The target is the polymer-forming cytoskeletal protein from Bacteria, possibly a single domain of it, and the binder is an antibody Fv made of a heavy and a light variable domain.

Target sequence: MEGTIQTSQDLSIEKTGTVKADIKAASVTVSGALVGNVDSKGVVSITKTGRMVGDVKASRIIIQSGAQYKGSVITNASSAGKKSQQISRKPASVSKTKR

Starting design, heavy then light: VH: QVQLQQSGPGLVKPSGTLSLTCAVSGASIDGGYYNSWVRQSPGRGLEWIGGIHVELPTYYSPSLKSRVTMSVDQPKNQFSLHLTSVTAADTAVYYCARMNYLRSYWGQGTLVTVSS VL: DIQLTQSPSSLSVSVGDRVTITCRASQAAFLALAWYQQKPGKAPKLLLYAVDTLQSGVPSRFSGSGSGTDFTLTISSLQPEDFATYYCQHVDPIRFFGGGTKVEIK

Structure prediction before any mutation:
């Protein structure tokens, strides 16, 4: 049985929440913990308390100072996501703003 | 039910190229997984070789990067491994696997022997 | 690159024993740590992901714990089908395995 959350709406993971599932949503905000891939039509935002491990497909990713993130990112800004950028190696506290 | 079926020759000559293919049934190959290869030499542990994704960057093990390539054939729902310039040290059971952070699906394994 | 050191490399144990296997990472691994079971002649089977979450169908006698660089797999009461080799894996685009721990019958 696959852990999959699919919605047409915005999804928010609260500070005390833990989600271990793949997510398809209009946008995703991570203030708690997420393990899984995110396919977002809009923004993925990892707030200062957020911790995420997973691959992200989104229009934009926002990683606030204090957040932790591991994974690969593809944005709609490049066709098909042919990139060598290695955002995924760095702690989210580096706060990459490549958008 | 997702199934992975491996194919390819089990005997390769030294300095040749090891080539294996993994056919995926029960799921699309572009479904958010890294299409990966893992090997296990006799008496040794598991060694991740690399993973190829339909959309995301391909990653190879640093120790094998100079000799390994992977490819995806989306129409056939298959992915492949090529390892060049093989020696006896490359003799191992090779597994294909589809992996994300929550799941993995594995092929049956193929013993590949590098011998004259 | 993260290196994973498992200990012990092998265990000789009896059915019913509590088994503890450790995995130490050279850098903090936080949520990106998994455990695999492998029996001879078979492909590895994912037991736990995200440090402590059991894969569907895995018995509750298996548990995972840890944080930072130190992680543990525990089998609370070993069953005959649990004799196998266990591997930890770091999952951070590059997926390195630990050296393995062989659990054998005493």
């Amino acid at each position: 049985m696959e852990g999959t959350i699919q919605t047409s709406q915005d999804l928010s993971i609260e500070k005390t929440g833990t989600v271990k599932a793949d997510i398809k949503a209009a946008s995703v905000t991570v203030s708690g913990a997420l393990v899984g891939n995110v396919d977002s039509k809009g923004v993925v935002s990892i707030t200062k308390t957020g911790r995420m491990v997973g691959d992200v497909k989104a229009s934009r990713i926002i990683i606030q100072s204090g957040a932790q993130y591991k994974g690969s990112v593809i944005t709609n800004a490049s066709s098909a996501g042919k990139k060598s950028q290695q955002i995924s190696r760095k702690p989210a506290s580096v706060s990459k703003t490549k958008r | 039910q997702v199934q992975l079926q491996q194919s390819g020759p089990g005997l390769v000559k030294p300095s040749g190229t090891l080539s294996l293919t993994c056919a995926v049934s029960g799921a699309s190959i572009d479904g958010g997984y890294y299409n990966s290869w893992v090997r296990q030499s006799p008496g040794r542990g598991l060694e991740w070789i690399g993973g190829i994704h339909v959309e995301l960057p391909t990653y190879y093990s640093p120790s094998l990067k100079s000799r390994v390539t992977m490819s995806v054939d989306q129409p056939k729902n298959q992915f492949s491994l090529h390892l060049t310039s093989v020696t006896a040290a490359d003799t191992a059971v090779y597994y294909c696997a589809r992996m994300n952070y929550l799941r993995s699906y594995w092929g049956q394994g193929t013993l590949v022997t590098v011998s004259s | 690159d993260i290196q994973l050191t498992q200990s012990p490399s092998s265990l000789s144990v009896s059915v019913g024993d509590r088994v503890t296997i450790t995995c130490r990472a050279s850098q903090a691994a936080f949520l990106a740590l998994a455990w695999y079971q492998q029996k001879p002649g078979k492909a590895p089977k994912l037991l736990l992901y995200a440090v402590d979450t059991l894969q569907s169908g895995v018995p509750s006698r298996f548990s995972g714990s840890g944080s930072g660089t130190d992680f543990t797999l525990t089998i609370s009461s070993l069953q005959p089908e649990d004799f196998a080799t266990y591997y930890c894996q770091h999952v951070d685009p590059i997926r390195f395995f630990g050296g393995g721990t062989k659990v054998e019958i005493k």

Residues are numbered sequentially along each chain. Every structure and every outcome below is computed; none has been measured, so nothing here shows that a design truly binds.

In the starting model, the antibody sits across neighbouring strands of the target and the loops beside them. The site mixes lysines (Lys20, Lys57, Lys70) and an acidic residue (Asp55) with greasy patches around Val35, Val53 and Ile74. The heavy chain reaches Asp55, Ser72 and Ile74 through CDR-H2 and CDR-H3, with heavy Glu55 forming a salt bridge to target Lys57. Heavy Leu102 lies over Lys20, Ala21, Val35 and Gly36. The light chain covers Val35 and Val53 with Leu31, while its Asp52 forms a salt bridge with target Lys20. This design is the first template.

## Variant 1: heavy p.Leu102Tyr

Heavy Leu102, in CDR-H3, rests on target Lys20, Ala21, Val35 and Gly36. The edit to tyrosine makes the variant much less likely to bind, by the model, and the template stays. Tyr102 turns up beside target Glu2 and Asp22, hydrogen-bonding to Asp22, in a shifted pose. Heavy Tyr101 loses Asp55, and the backbone bond from heavy Gly32 to target Asn37 disappears. Probably the bulkier, more polar ring suits this greasy spot poorly.

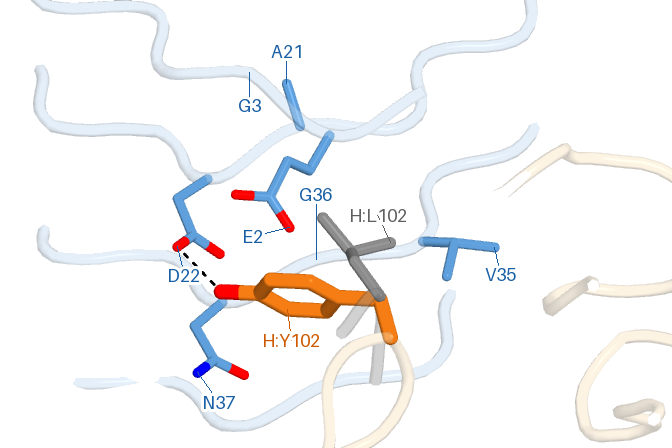
Close-up of heavy p.Leu102Tyr, old side chain gray, new one orange and target residues blue, including Asp22, Val35 and Gly36. Each close-up shows one of several predicted models, with close polar atoms joined by dashes; some don't hold up in repeat predictions, and the text doesn't count them.

## Variant 2: heavy p.Pro57Glu

Heavy Pro57, in CDR-H2, only grazes target Ser72. With glutamate here, predicted binding is about unchanged, and the template is kept. The binder settles differently: Glu57 makes only slight contact with target Ala92, heavy Tyr34 gains contact with Asp55 and a hydrogen bond to Ser72, and light Asp92 leaves Lys70. These gains and losses may simply offset each other.

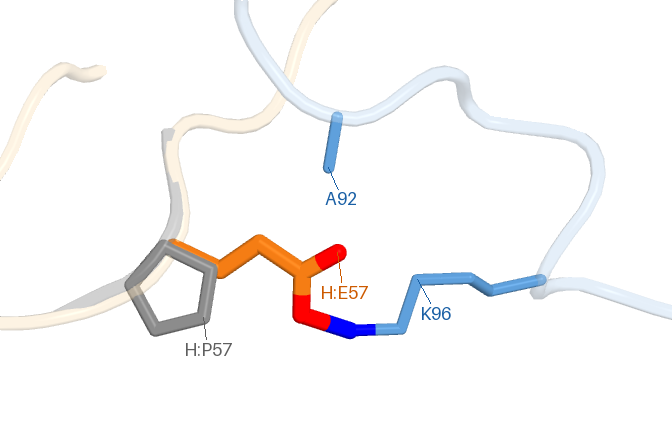
Close-up of heavy p.Pro57Glu, with the old binder laid onto the new pose, near target Ala92 and Lys96.

## Variant 3: heavy p.Tyr33His

Heavy Tyr33, in CDR-H1, has a marginal contact with target Glu2. The edit to histidine comes out level with the template in the prediction, so nothing is carried forward. His33 has no lasting contact with the target, and heavy Arg103 also lets go of Glu2 as the pose moves. Since the original tyrosine contributed little contact, there was perhaps little to lose.

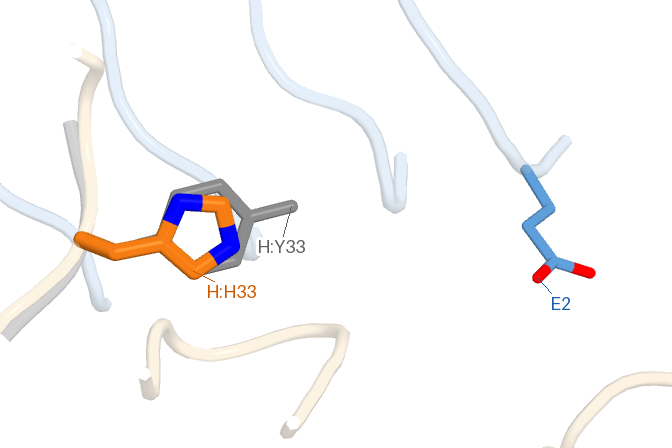
Close-up of heavy p.Tyr33His, with target Glu2 drawn.

## Variant 4: heavy p.Leu56Phe

Heavy Leu56, in CDR-H2, lies against target Asp55, Ser72 and Ile74. Replacing it with phenylalanine is expected to enhance affinity, and this variant becomes the template. Phe56 keeps those three contacts and adds Val56 and Val73. A plausible reason is that the larger aromatic side chain covers more of this partly greasy strand surface.

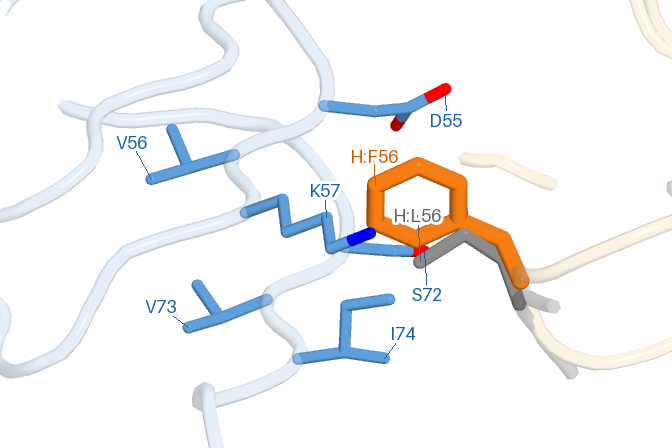
Close-up of heavy p.Leu56Phe, with target residues Asp55 to Lys57 and Ser72 to Ile74 drawn.

## Variant 5: heavy p.Leu102Ile

The edit returns to heavy Leu102, which in the new template touches target Lys20, Ala21 and Val35. Isoleucine, equally greasy and similar in size, comes out behind in the prediction, and the template stands. Ile102 touches Gly3, Ala21, Asp22 and Val35 but no longer Lys20. Heavy Tyr101 again loses Asp55, and light Leu31 loses Arg51, although heavy Glu55 gains contact with Lys57. The likely lesson is that side-chain shape matters here as well as greasiness.

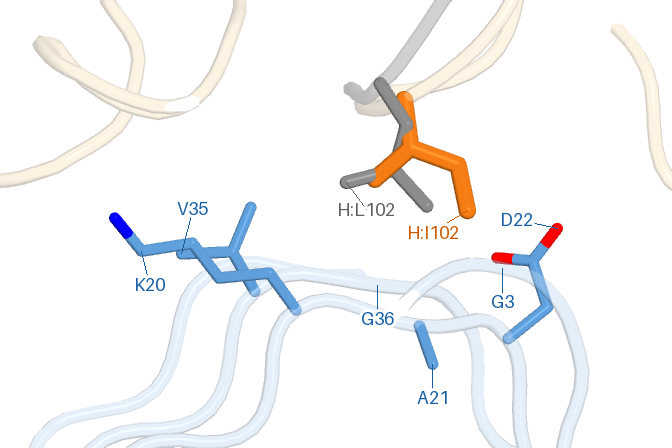
Close-up of heavy p.Leu102Ile, with target residues including Lys20, Ala21, Asp22 and Val35 drawn.

## Variant 6: heavy p.Gly31Lys

Heavy Gly31, in CDR-H1, has no lasting contact with the target. Changing it to lysine leaves predicted binding about the same, and the template is retained. Lys31 finds no stable partner either, which fits a position at the margin of the interface.

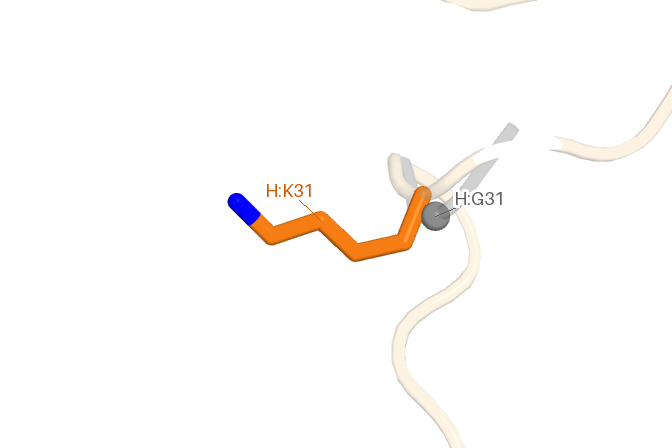
Close-up of heavy p.Gly31Lys, with the old binder laid onto the new pose and no target residue close enough to be drawn.

## Variant 7: heavy p.Tyr101Asp

Heavy Tyr101, in CDR-H3, lies against target Val53, Gly54 and Asp55 and hydrogen-bonds to Asp55. With aspartate in its place, affinity is expected to be greatly reduced, and the template does not change. Asp101 only skims Val35, Asn37, Val53 and Gly54, and light Leu31 loses Val53. The short acidic side chain gives up the aromatic surface and probably sits poorly near the like-charged Asp55.

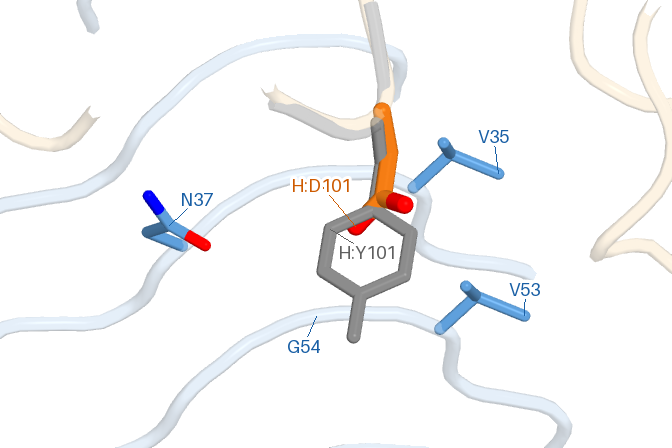
Close-up of heavy p.Tyr101Asp, with the old binder laid onto the new pose, near target Val35, Asn37, Val53 and Gly54.

## Variant 8: heavy p.Tyr101Arg

At the same tyrosine, with the same contacts to Val53, Gly54 and Asp55, the edit now brings in a positive charge. The arginine variant is less likely to bind than the template, by the model, and is dropped. Arg101 does form a salt bridge with target Asp55 and still touches Val53 and Gly54, but light Leu31 loses both Arg51 and Val53. The opposite charge apparently does not make up for what the tyrosine provides.

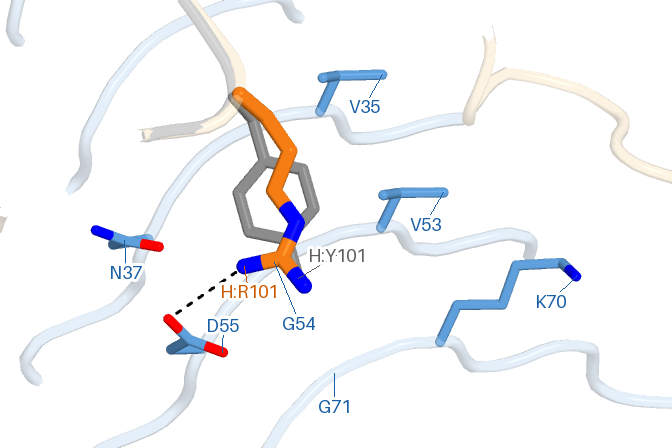
Close-up of heavy p.Tyr101Arg, with the old binder laid onto the new pose, near target residues including Val53, Gly54 and Asp55.

## Variant 9: heavy p.Arg103Ser

Heavy Arg103, at the end of CDR-H3, touches target Glu2 and forms a salt bridge with it. Exchanging it for serine is predicted to improve binding, and the template now carries both heavy p.Leu56Phe and p.Arg103Ser. Ser103 itself has no lasting contact with the target. Elsewhere, light Phe30 gains Tyr69, light His90 hydrogen-bonds to Lys70, and light Asp92 bonds to the backbone of Gly71, while light Leu31 loses Val53. The light-chain gains may outweigh the lost salt bridge, but the contacts do not show why this edit would bring them about.

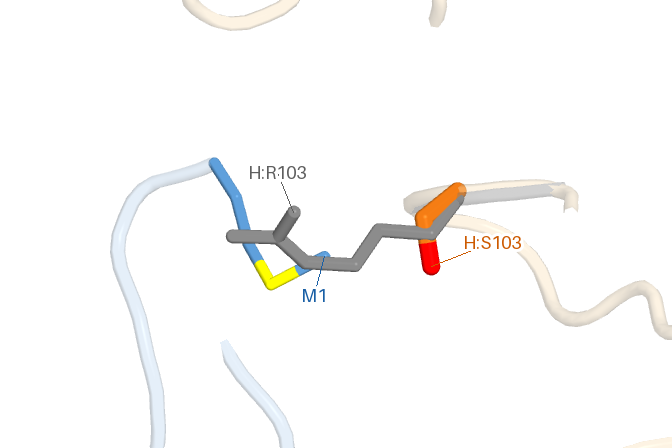
Close-up of heavy p.Arg103Ser, with the old binder laid onto the new pose and target Met1 drawn.

## Variant 10: light p.Leu31Glu

Light Leu31, in CDR-L1, rests on target Val35 and Arg51. The edit to glutamate is expected to reduce affinity, so the template holds. Glu31 gains a salt bridge with Arg51 but gives up Val35. In the shifted pose, light His90 loses Lys70 and heavy Tyr59 loses its contact with Ser72, though heavy Asn100 gains a hydrogen bond to Asp22. A charged group is probably a poor substitute for a greasy one beside Val35.

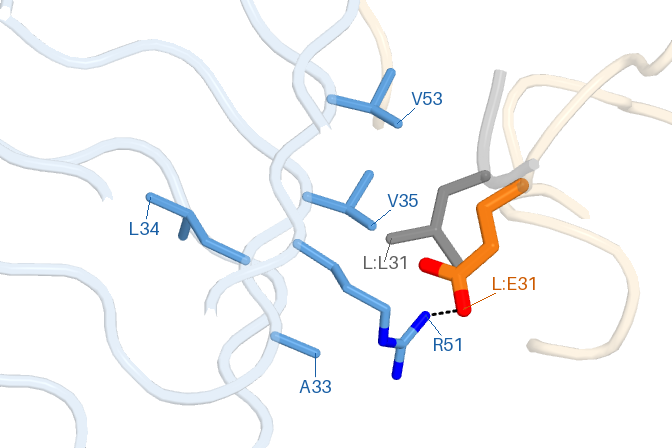
Close-up of light p.Leu31Glu, with target residues including Val35, Arg51 and Val53 drawn.

## Variant 11: heavy p.Tyr101Gly

Heavy Tyr101 still holds Val53, Gly54 and Asp55 in the current template. Glycine removes its side chain altogether, and predicted binding is reduced; the template remains. Only a faint contact with target Val35 is left at this position. The simplest reading is that the lost aromatic surface and hydrogen bond are not replaced.

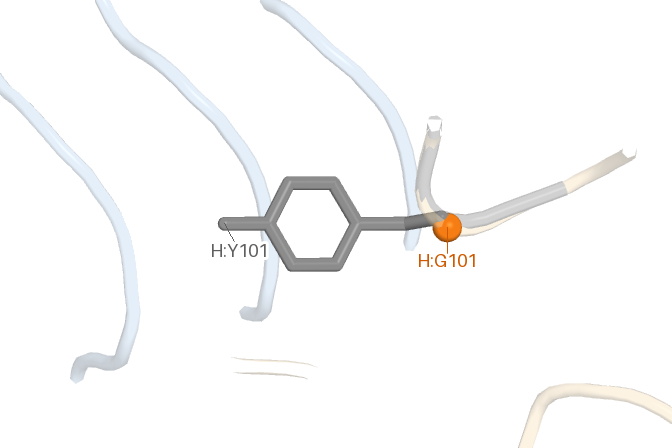
Close-up of heavy p.Tyr101Gly, with the old binder laid onto the new pose and no target residue close enough to be drawn.

## Variant 12: light p.Pro93Val

Light Pro93, in CDR-L3, has only slight contact with target Gly71 and Ser72. The valine variant comes out ahead in the prediction and becomes the template, adding light p.Pro93Val to the two heavy-chain edits. Val93 now rests firmly against the same two residues. Its small, greasy side chain seems to fill the space there better.

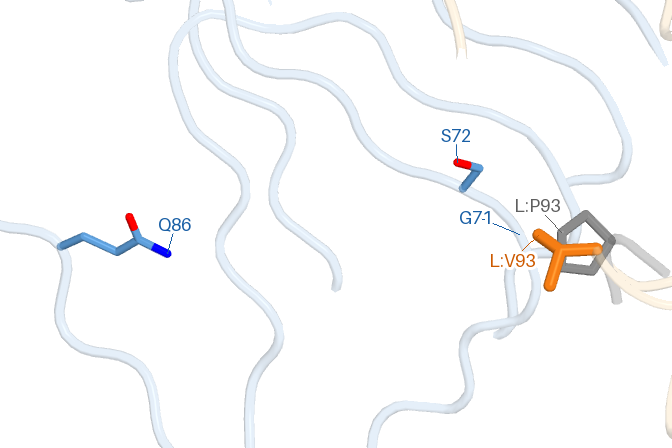
Close-up of light p.Pro93Val, with target Gly71, Ser72 and Gln86 drawn.

## Variant 13: light p.Phe30Ser

Light Phe30, in CDR-L1, spreads over target Arg51, Val53, Gln68 and Lys70. Cutting it back to serine makes no clear difference to predicted binding, and the template is kept. Ser30 hydrogen-bonds to Gln68 and still touches Lys70, while light Tyr49 gains contact with Lys20. These polar contacts may offset the lost aromatic surface.

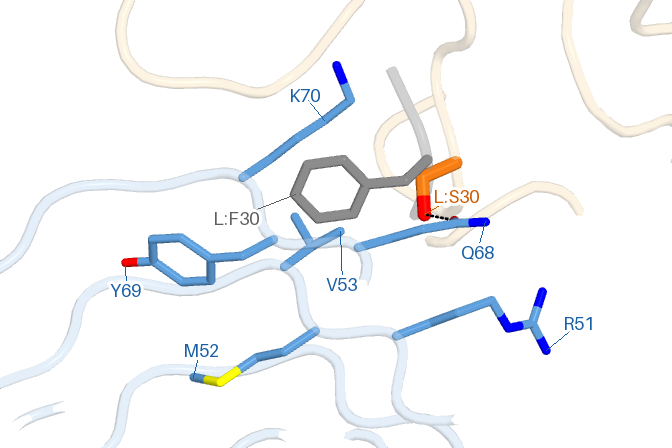
Close-up of light p.Phe30Ser, with target residues including Arg51, Val53, Gln68 and Lys70 drawn.

## Variant 14: heavy p.Tyr101Trp

The edit at heavy Tyr101, again over Val53, Gly54 and Asp55, is this time to a larger aromatic residue. Tryptophan is predicted to impair binding, and the template stays. Yet Trp101 keeps all the old contacts and adds Gly71 and a hydrogen bond to Asn37, while heavy Tyr34 gains Asp55. The one listed loss is the backbone bond from heavy Gly32 to Asn37. The contacts do not settle the matter; the extra bulk may fit less comfortably.

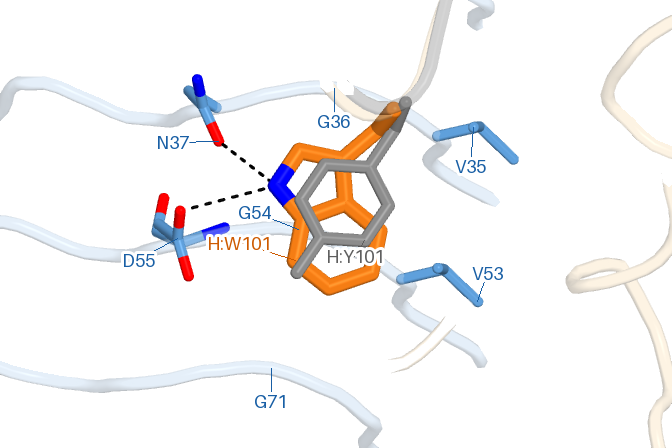
Close-up of heavy p.Tyr101Trp, with the old binder laid onto the new pose, near target residues including Asn37, Val53, Asp55 and Gly71.

## Variant 15: heavy p.Tyr34Arg

Heavy Tyr34, in CDR-H1, sits at the edge of target Asp55 and Ser72 with little contact. With arginine, the prediction is essentially level, and the template is unchanged. Arg34 forms a salt bridge with Asp55, a natural pairing of charges, but any benefit may be offset by costs the contacts do not reveal.

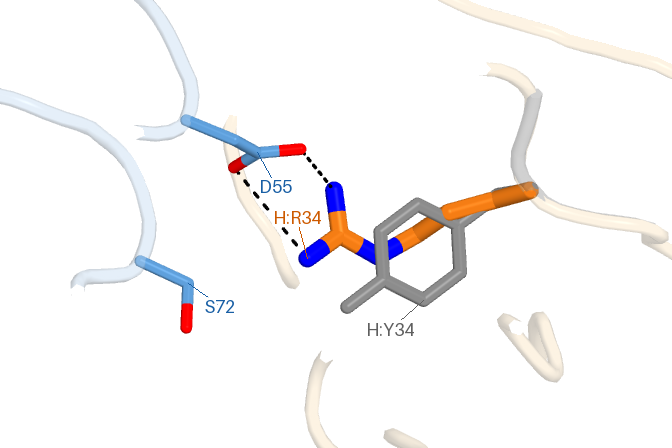
Close-up of heavy p.Tyr34Arg, with the old binder laid onto the new pose, near target Asp55 and Ser72.

## Variant 16: heavy p.Phe56Gly

Heavy Phe56, carried in the template, covers target Asp55, Val56, Lys57, Ser72, Val73 and Ile74. Even with glycine in its place, predicted binding is roughly unchanged, and the template is retained. Gly56 barely reaches Ile74 and Lys82. As the pose shifts, heavy Tyr34 takes up Asp55 and heavy His53 reaches Ile74, but heavy Tyr59 loses its contact with Ser72. The new neighbours may compensate for the missing ring.

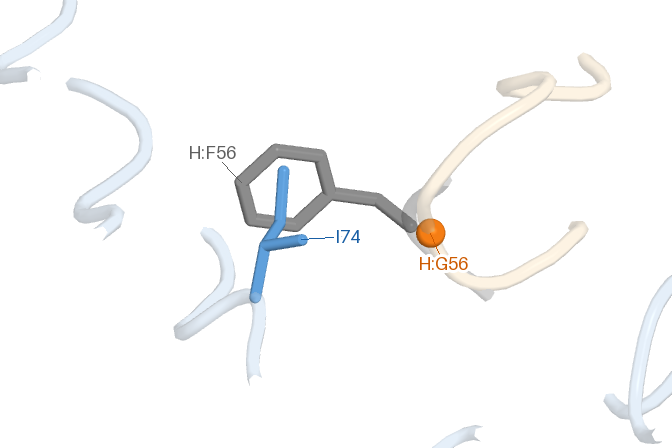
Close-up of heavy p.Phe56Gly, with the old binder laid onto the new pose and target Ile74 drawn.

## The final design

The best design overall is the template from variant 12, with heavy p.Leu56Phe, heavy p.Arg103Ser and light p.Pro93Val. It is predicted to bind far better than the starting design, and the model is confident of its interface.

Final design, heavy then light: VH: QVQLQQSGPGLVKPSGTLSLTCAVSGASIDGGYYNSWVRQSPGRGLEWIGGIHVEFPTYYSPSLKSRVTMSVDQPKNQFSLHLTSVTAADTAVYYCARMNYLSSYWGQGTLVTVSS VL: DIQLTQSPSSLSVSVGDRVTITCRASQAAFLALAWYQQKPGKAPKLLLYAVDTLQSGVPSRFSGSGSGTDFTLTISSLQPEDFATYYCQHVDVIRFFGGGTKVEIK

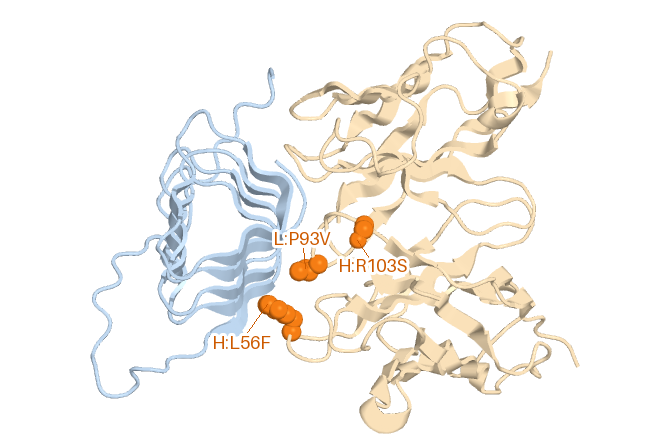
The whole final complex, target pale blue and binder pale orange, with the side chains that differ from the start shown as orange spheres.

## What this target wants from a binder

The predictions most clearly favor keeping heavy Tyr101 against target Val53, Gly54 and Asp55: aspartate, arginine, glycine and tryptophan all fare worse, so neither charge nor extra aromatic bulk replaces it. Heavy Leu102 also looks demanding. Beside Lys20, Ala21 and Val35, leucine is preferred to both tyrosine and isoleucine. Light Leu31 should likewise stay greasy near Val35, since glutamate loses ground despite its salt bridge to Arg51.

Light position 93 favors a small greasy side chain, valine over proline, against Gly71 and Ser72. At heavy 56, phenylalanine improves on leucine, yet glycine later ranks level with it, so a large side chain helps in one pose without being essential. At heavy 103, serine is favored over arginine, for reasons that remain unclear.

Heavy 31, 33, 34 and 57 and light 30 tolerate the single edits tried, which makes them freer positions but not proven sources of gain. Light Asp52 and heavy Glu55 pair sensibly with target Lys20 and Lys57, though neither was varied. Above all, the predictions advise against trading well-fitted greasy or aromatic contacts at the centre for a new charge, even one that finds an opposite partner.